Designing a nanobody against an RT0821/Lpp0805 family surface protein

A lysine juts from a strand of the target, an RT0821/Lpp0805 family surface protein from Pseudomonadota, amid tyrosines, arginines and acidic side chains. The structures and affinity changes described here are computational estimates, and none has been tested by experiment.

Target: DDRDRMLAREAEYEAWERGPPGRPVKWRNPDNGRYGEIVADDYYDRGGQRCRNFYHRFYIDGRPETMRGTACRNPDGTWSQIG

Starting nanobody: QVQLVESGGGLVQAGGSLRLSCAASGYTFSSFGMGWYRQAPGKERELVAGIVLEFDKTYYADSVKGRFTISRDNAKNTVYLQMNSLKPEDTAVYYCAASGDPDSYDDYWGQGTQVTVSS

Numbering runs sequentially along each chain, not by an antibody scheme. Each trial is compared with the working design, the best so far.

What does D103P do in the binder's CDR3 loop, where the aspartate only grazes target Y35?

Result: It is expected to reduce affinity. No reliable pose emerges, and the faint original contact does not explain why. Proline may restrict the loop unfavorably.

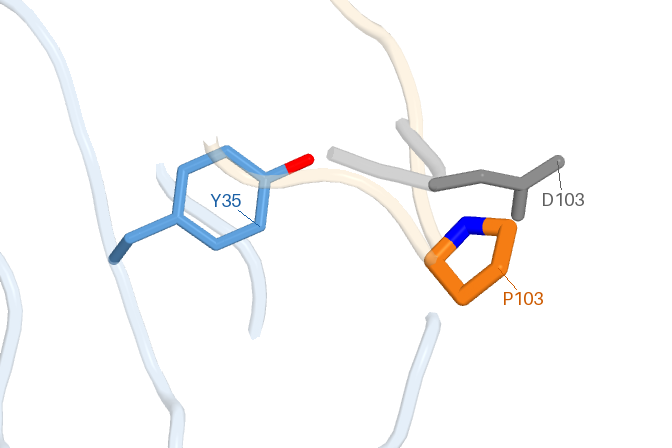
D103P beside target Y35, with the old side chain gray, the new one orange and the target blue. Here and below, any dashes link polar atoms that lie close in one sampled model; only those that persist from model to model count as bonds in the text.

Binder F55 in CDR2 rests against target V39, D41, N53, F54 and Y55, while binder D107 in CDR3 forms a salt bridge with target K26. What follows from F55N with D107R?

Result: The pair is expected to reduce affinity, and the binder cannot be placed with confidence. Lost aromatic packing or a positive charge facing the lysine could be responsible.

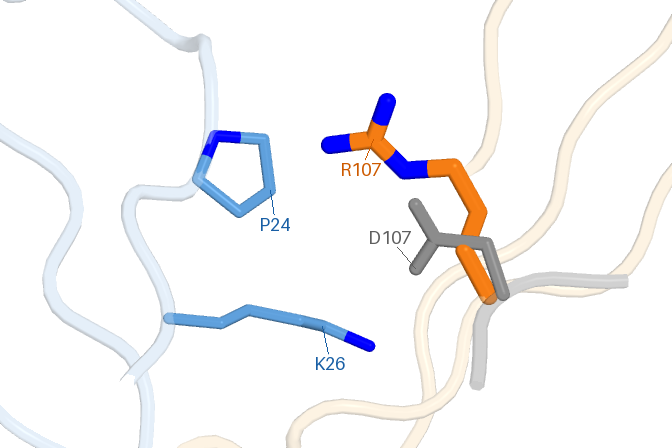
D107R laid onto the earlier pose, near target P24 and K26.

What if D107E lengthens the acid that pairs with target K26?

Result: Predicted affinity is about the same, so D107 stays. The pose shifts, the glutamate pairs with target R23, and the backbone of binder G100 and D101 bonds to target K26. These gains may offset contacts lost elsewhere.

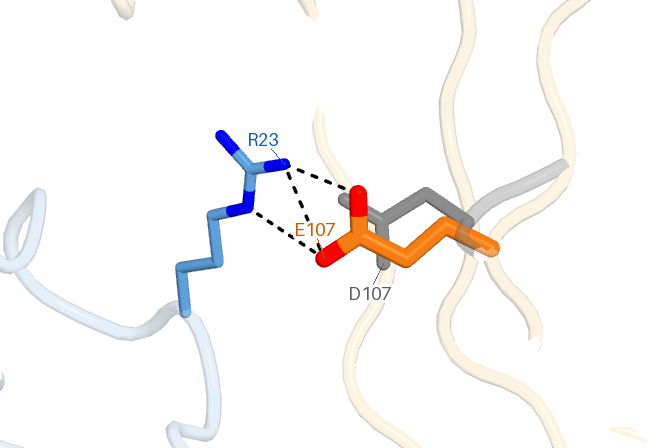
D107E near target R23, with the old binder laid onto the new pose.

In CDR3, S99 brushes target K26 and E37, while P102 leans on target Y59 and makes a backbone hydrogen bond to target Y35. How do S99D and P102G fare?

Result: They are expected to enhance affinity greatly, and both enter the working design. Binder D99 forms a salt bridge with target K26, though close to the like charge of E37, and binder G102 keeps the backbone bond. Either the new charge or a freer loop could account for the gain.

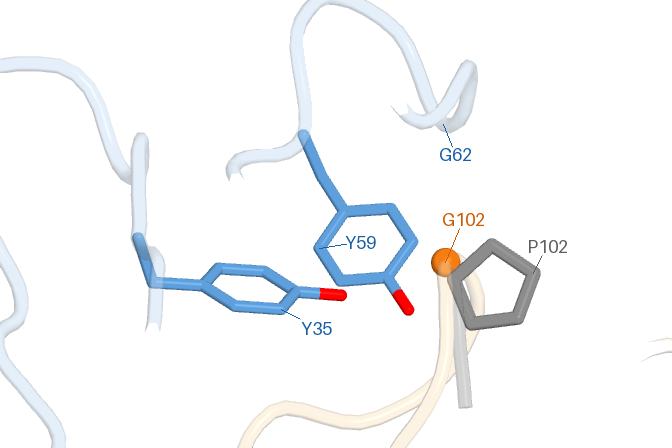
P102G with target Y35, Y59 and G62.

Binder T28 and G33 in CDR1 have no lasting target contact, and D99 sits by target K26 and E37. What comes of T28I, G33S and D99S?

Result: The combination is expected to enhance affinity and is carried forward. Binder I28 stays free, S33 grazes target P24, and S99 hydrogen-bonds to target E37. In CDR2, E54 trades its salt bridge with target R68 for a hydrogen bond to target T66. Relief of repulsion between acids may help, but no replacement is tested alone.

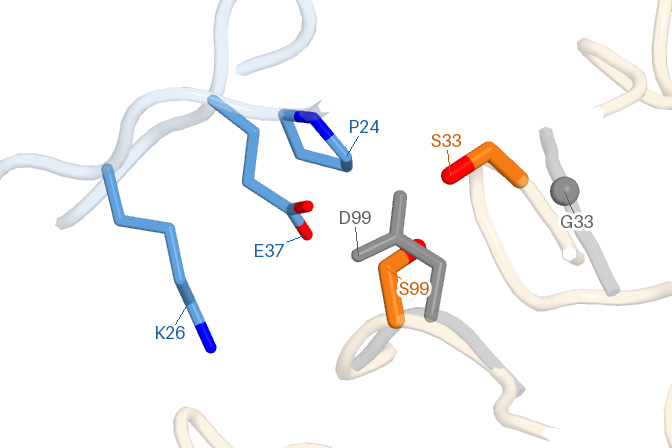
D99S and G33S with target P24, K26 and E37.

The backbone of binder G100 in CDR3 hydrogen-bonds to target Y59. What happens with G100L?

Result: A large reduction in affinity is expected, with no dependable pose. Leucine probably lacks room, or disfavors a backbone shape open to glycine.

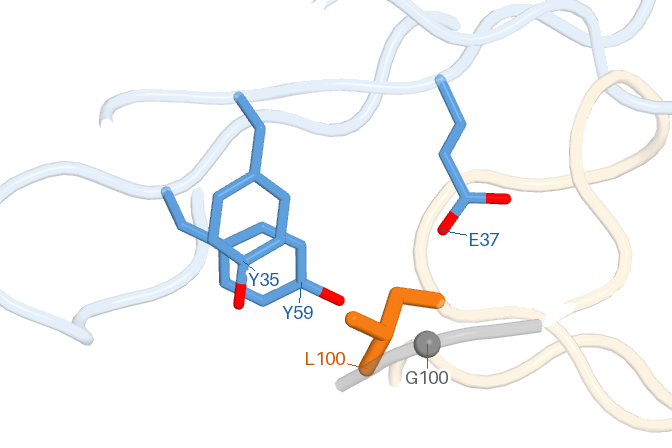
G100L laid onto the earlier pose, near target Y35, E37 and Y59.

Binder Y105 in CDR3 lies against target K26, R28 and Y35, with a backbone bond to that lysine. Binder G100 and G102 bond to target Y59 and Y35, respectively. What do G100P, G102F and Y105F do together?

Result: They are expected to reduce affinity sharply. Those backbone bonds vanish, F102 only brushes target Y35, and F105 retains just target R28. Replacing the glycines may distort the loop, though the effects cannot be separated.

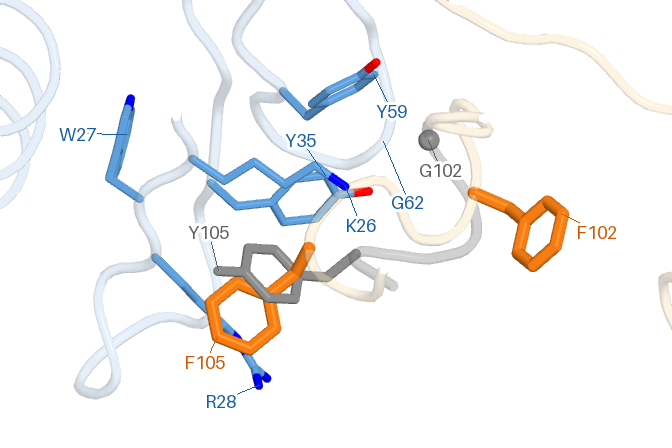
Y105F and G102F with target K26, R28, Y35 and Y59.

How does S30F fare in CDR1, where the serine lightly meets target R57 and Y59?

Result: Predicted affinity falls steeply. The new ring finds no steady partner, and nearby binder F32 loses its packing against target E37, V39 and Y55. This suggests that the added bulk displaces CDR1.

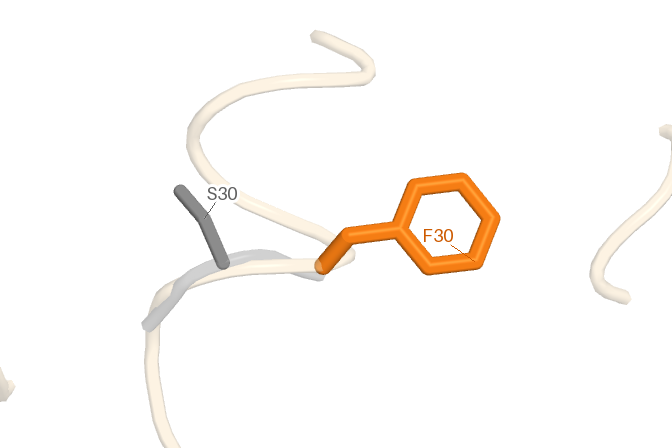
S30F, with the old binder laid onto the new pose.

With binder S99 bonded to target E37 and binder Y105 against target K26, R28 and Y35, what do S99D and Y105F bring?

Result: They are expected to reduce affinity. F105 keeps the tyrosine's contacts, but D99 presses against target E37, this time without a salt bridge to K26. Binder G100 also loses its bond to target Y59. Repulsion is a plausible cause, although the missing hydroxyl could contribute.

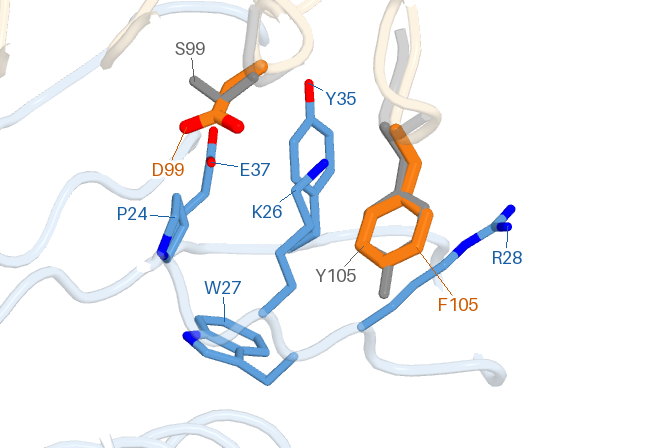
Y105F and S99D with target P24, K26, R28, Y35 and E37.

Binder F32 in CDR1 nestles among target E37, V39, Y55 and R57. What does adding a hydroxyl through F32Y do?

Result: It is expected to reduce affinity greatly. The tyrosine holds no steady contact, and CDR2 lets go of target T66. The site probably cannot fit the hydroxyl or satisfy its hydrogen bonding.

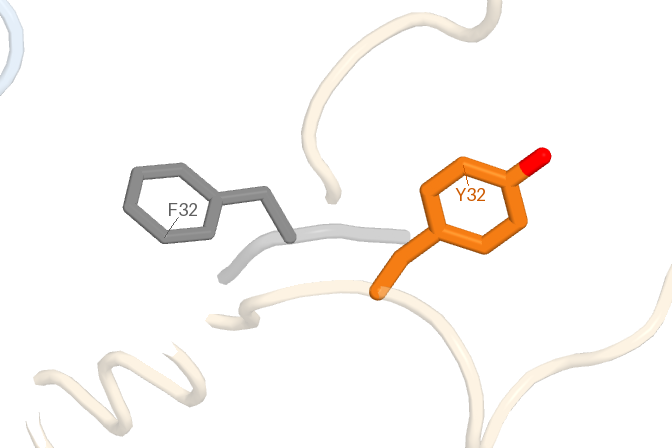
F32Y, with the old binder laid onto the new pose.

What if D107Q neutralizes the binder acid that pairs with target K26 and lies near target E37?

Result: Reduced affinity is expected. Glutamine only skims target P24 and K26, and binder D101 loses its backbone bond to target Y35. Here the salt bridge appears to outweigh the nearby repulsion.

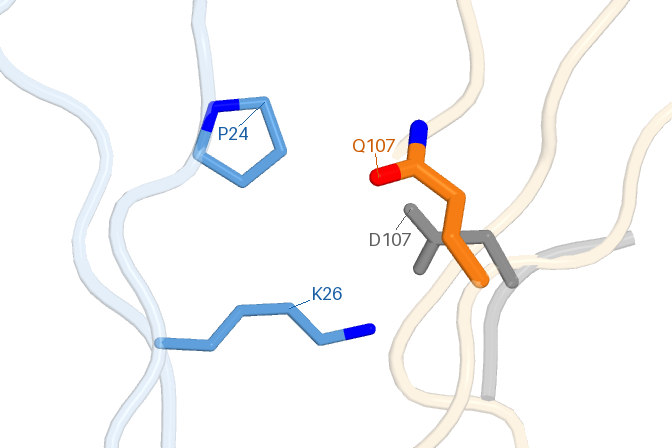
D107Q with target P24 and K26.

Binder G100 bonds to target Y59, and binder Y105 spans target K26, R28 and Y35. What is the effect of G100A with Y105N?

Result: The pair is expected to reduce affinity markedly. Both positions lose their backbone bonds, although N105 still meets target R28 and Y35, and binder F32 loses packing. Even a methyl group may be too much at position 100, but the lost ring could matter too.

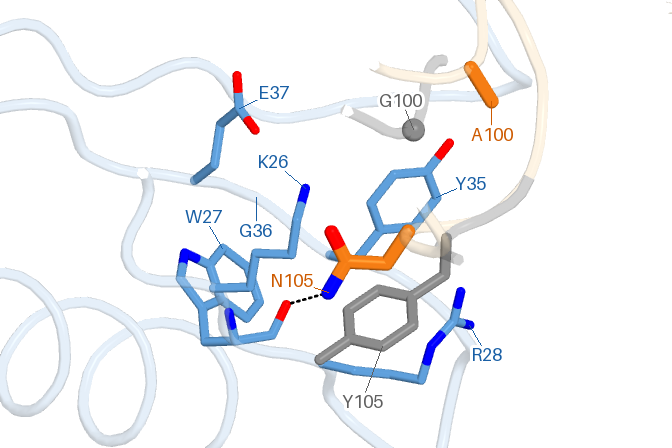
Y105N and G100A with target K26, R28, Y35 and E37.

Binder S33 makes only glancing contact with target P24. What does S33R change?

Result: Affinity is expected to stay about level, and serine is retained. Arginine rests on target P24 and forms a salt bridge with target E37, but also approaches the positive target K26. Attraction and repulsion may cancel.

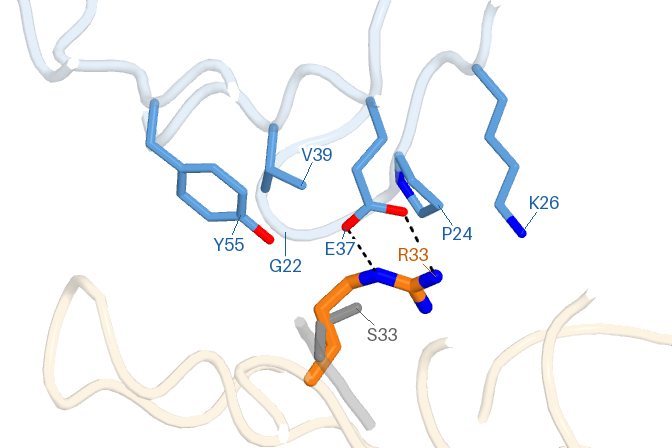
S33R with target P24, K26, E37 and V39.

The binder's own Y59, in CDR2, covers target P21, G22, V39 and D41 and hydrogen-bonds to that aspartate. Binder D106 in CDR3 just reaches target K26. How do Y59D and D106I fare?

Result: A steep drop in affinity is predicted, and no pose is trustworthy. Exchanging the ring for an acid near target D41 is a likely cause, though D106I may share in it.

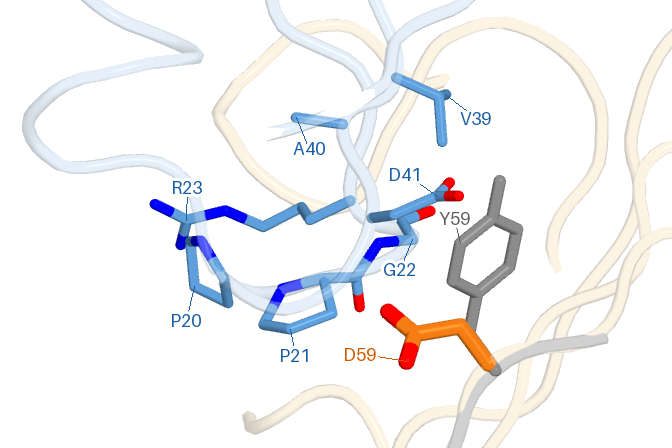
Y59D laid onto the earlier pose, near target P21, G22, V39 and D41.

What does S104K do in CDR3, where the serine has only a faint contact with target Y35?

Result: It is expected to enhance affinity and joins the working design. The K104 backbone hydrogen-bonds to target Y35. Binder D101 gives up its own bond there and takes over from G100 in bonding to target Y59. With no salt bridge from the new lysine, the benefit may come from how the loop settles.

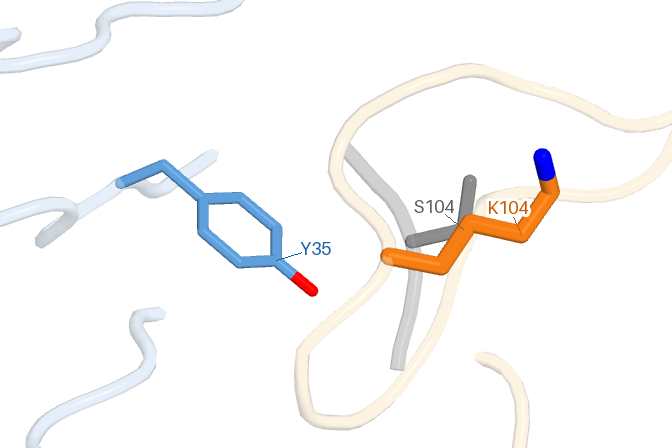
S104K with target Y35.

Binder S33 grazes target P24, binder Y59 covers the patch around target D41, and binder Y105 lies on target K26, R28 and Y35. What follows from S33A, Y59Q and Y105P?

Result: They are expected to reduce affinity greatly. The pose shifts, none of the new residues holds a steady contact, and binder S99, D101 and K104 lose their hydrogen bonds. Removing both rings probably unseats the binder, though no single replacement can be blamed.

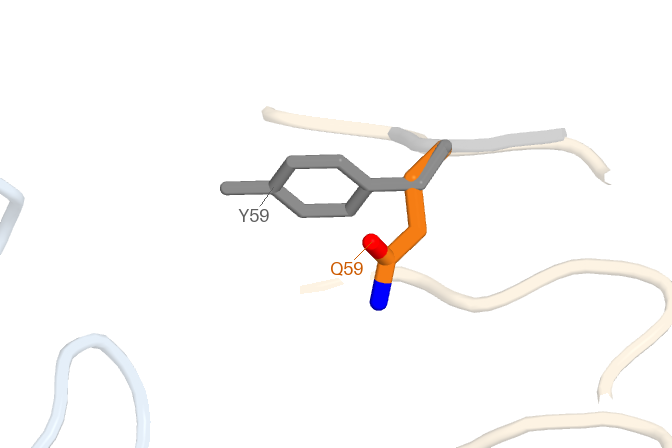
Y59Q, with the old binder laid onto the new pose.

The best design overall carries T28I, G33S, P102G and S104K. Its interface is modelled with confidence, and its predicted affinity is far above that of the start.

Final nanobody: QVQLVESGGGLVQAGGSLRLSCAASGYIFSSFSMGWYRQAPGKERELVAGIVLEFDKTYYADSVKGRFTISRDNAKNTVYLQMNSLKPEDTAVYYCAASGDGDKYDDYWGQGTQVTVSS

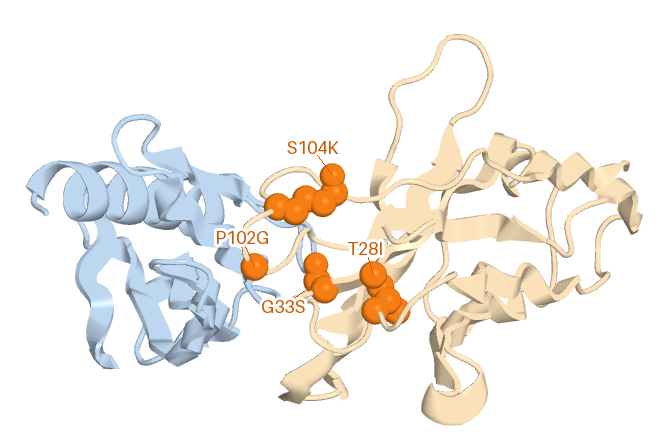
The final complex, with the target pale blue, the binder pale orange and the side chains that differ from the start as orange spheres.

Against this target, the predictions favor aromatic packing from each binder loop. That means phenylalanine at 32 against target E37, V39, Y55 and R57, and at 55 against target Y55, T66 and R68. It also means tyrosine at 59 by target D41, and at 105 across target K26, R28 and Y35. Of these, only position 32 is tested alone.

In CDR3, they favor glycines at 100 and 102 and lysine at 104, in a loop whose backbone bonds to target Y35 and K26. They also favor serine at 99 for target E37 and an acid at 107, where aspartate pairs with target K26. They argue against a bulky ring at binder position 30, a tyrosine at 32, a larger residue at 100, proline at 103 and loss of the negative charge at 107.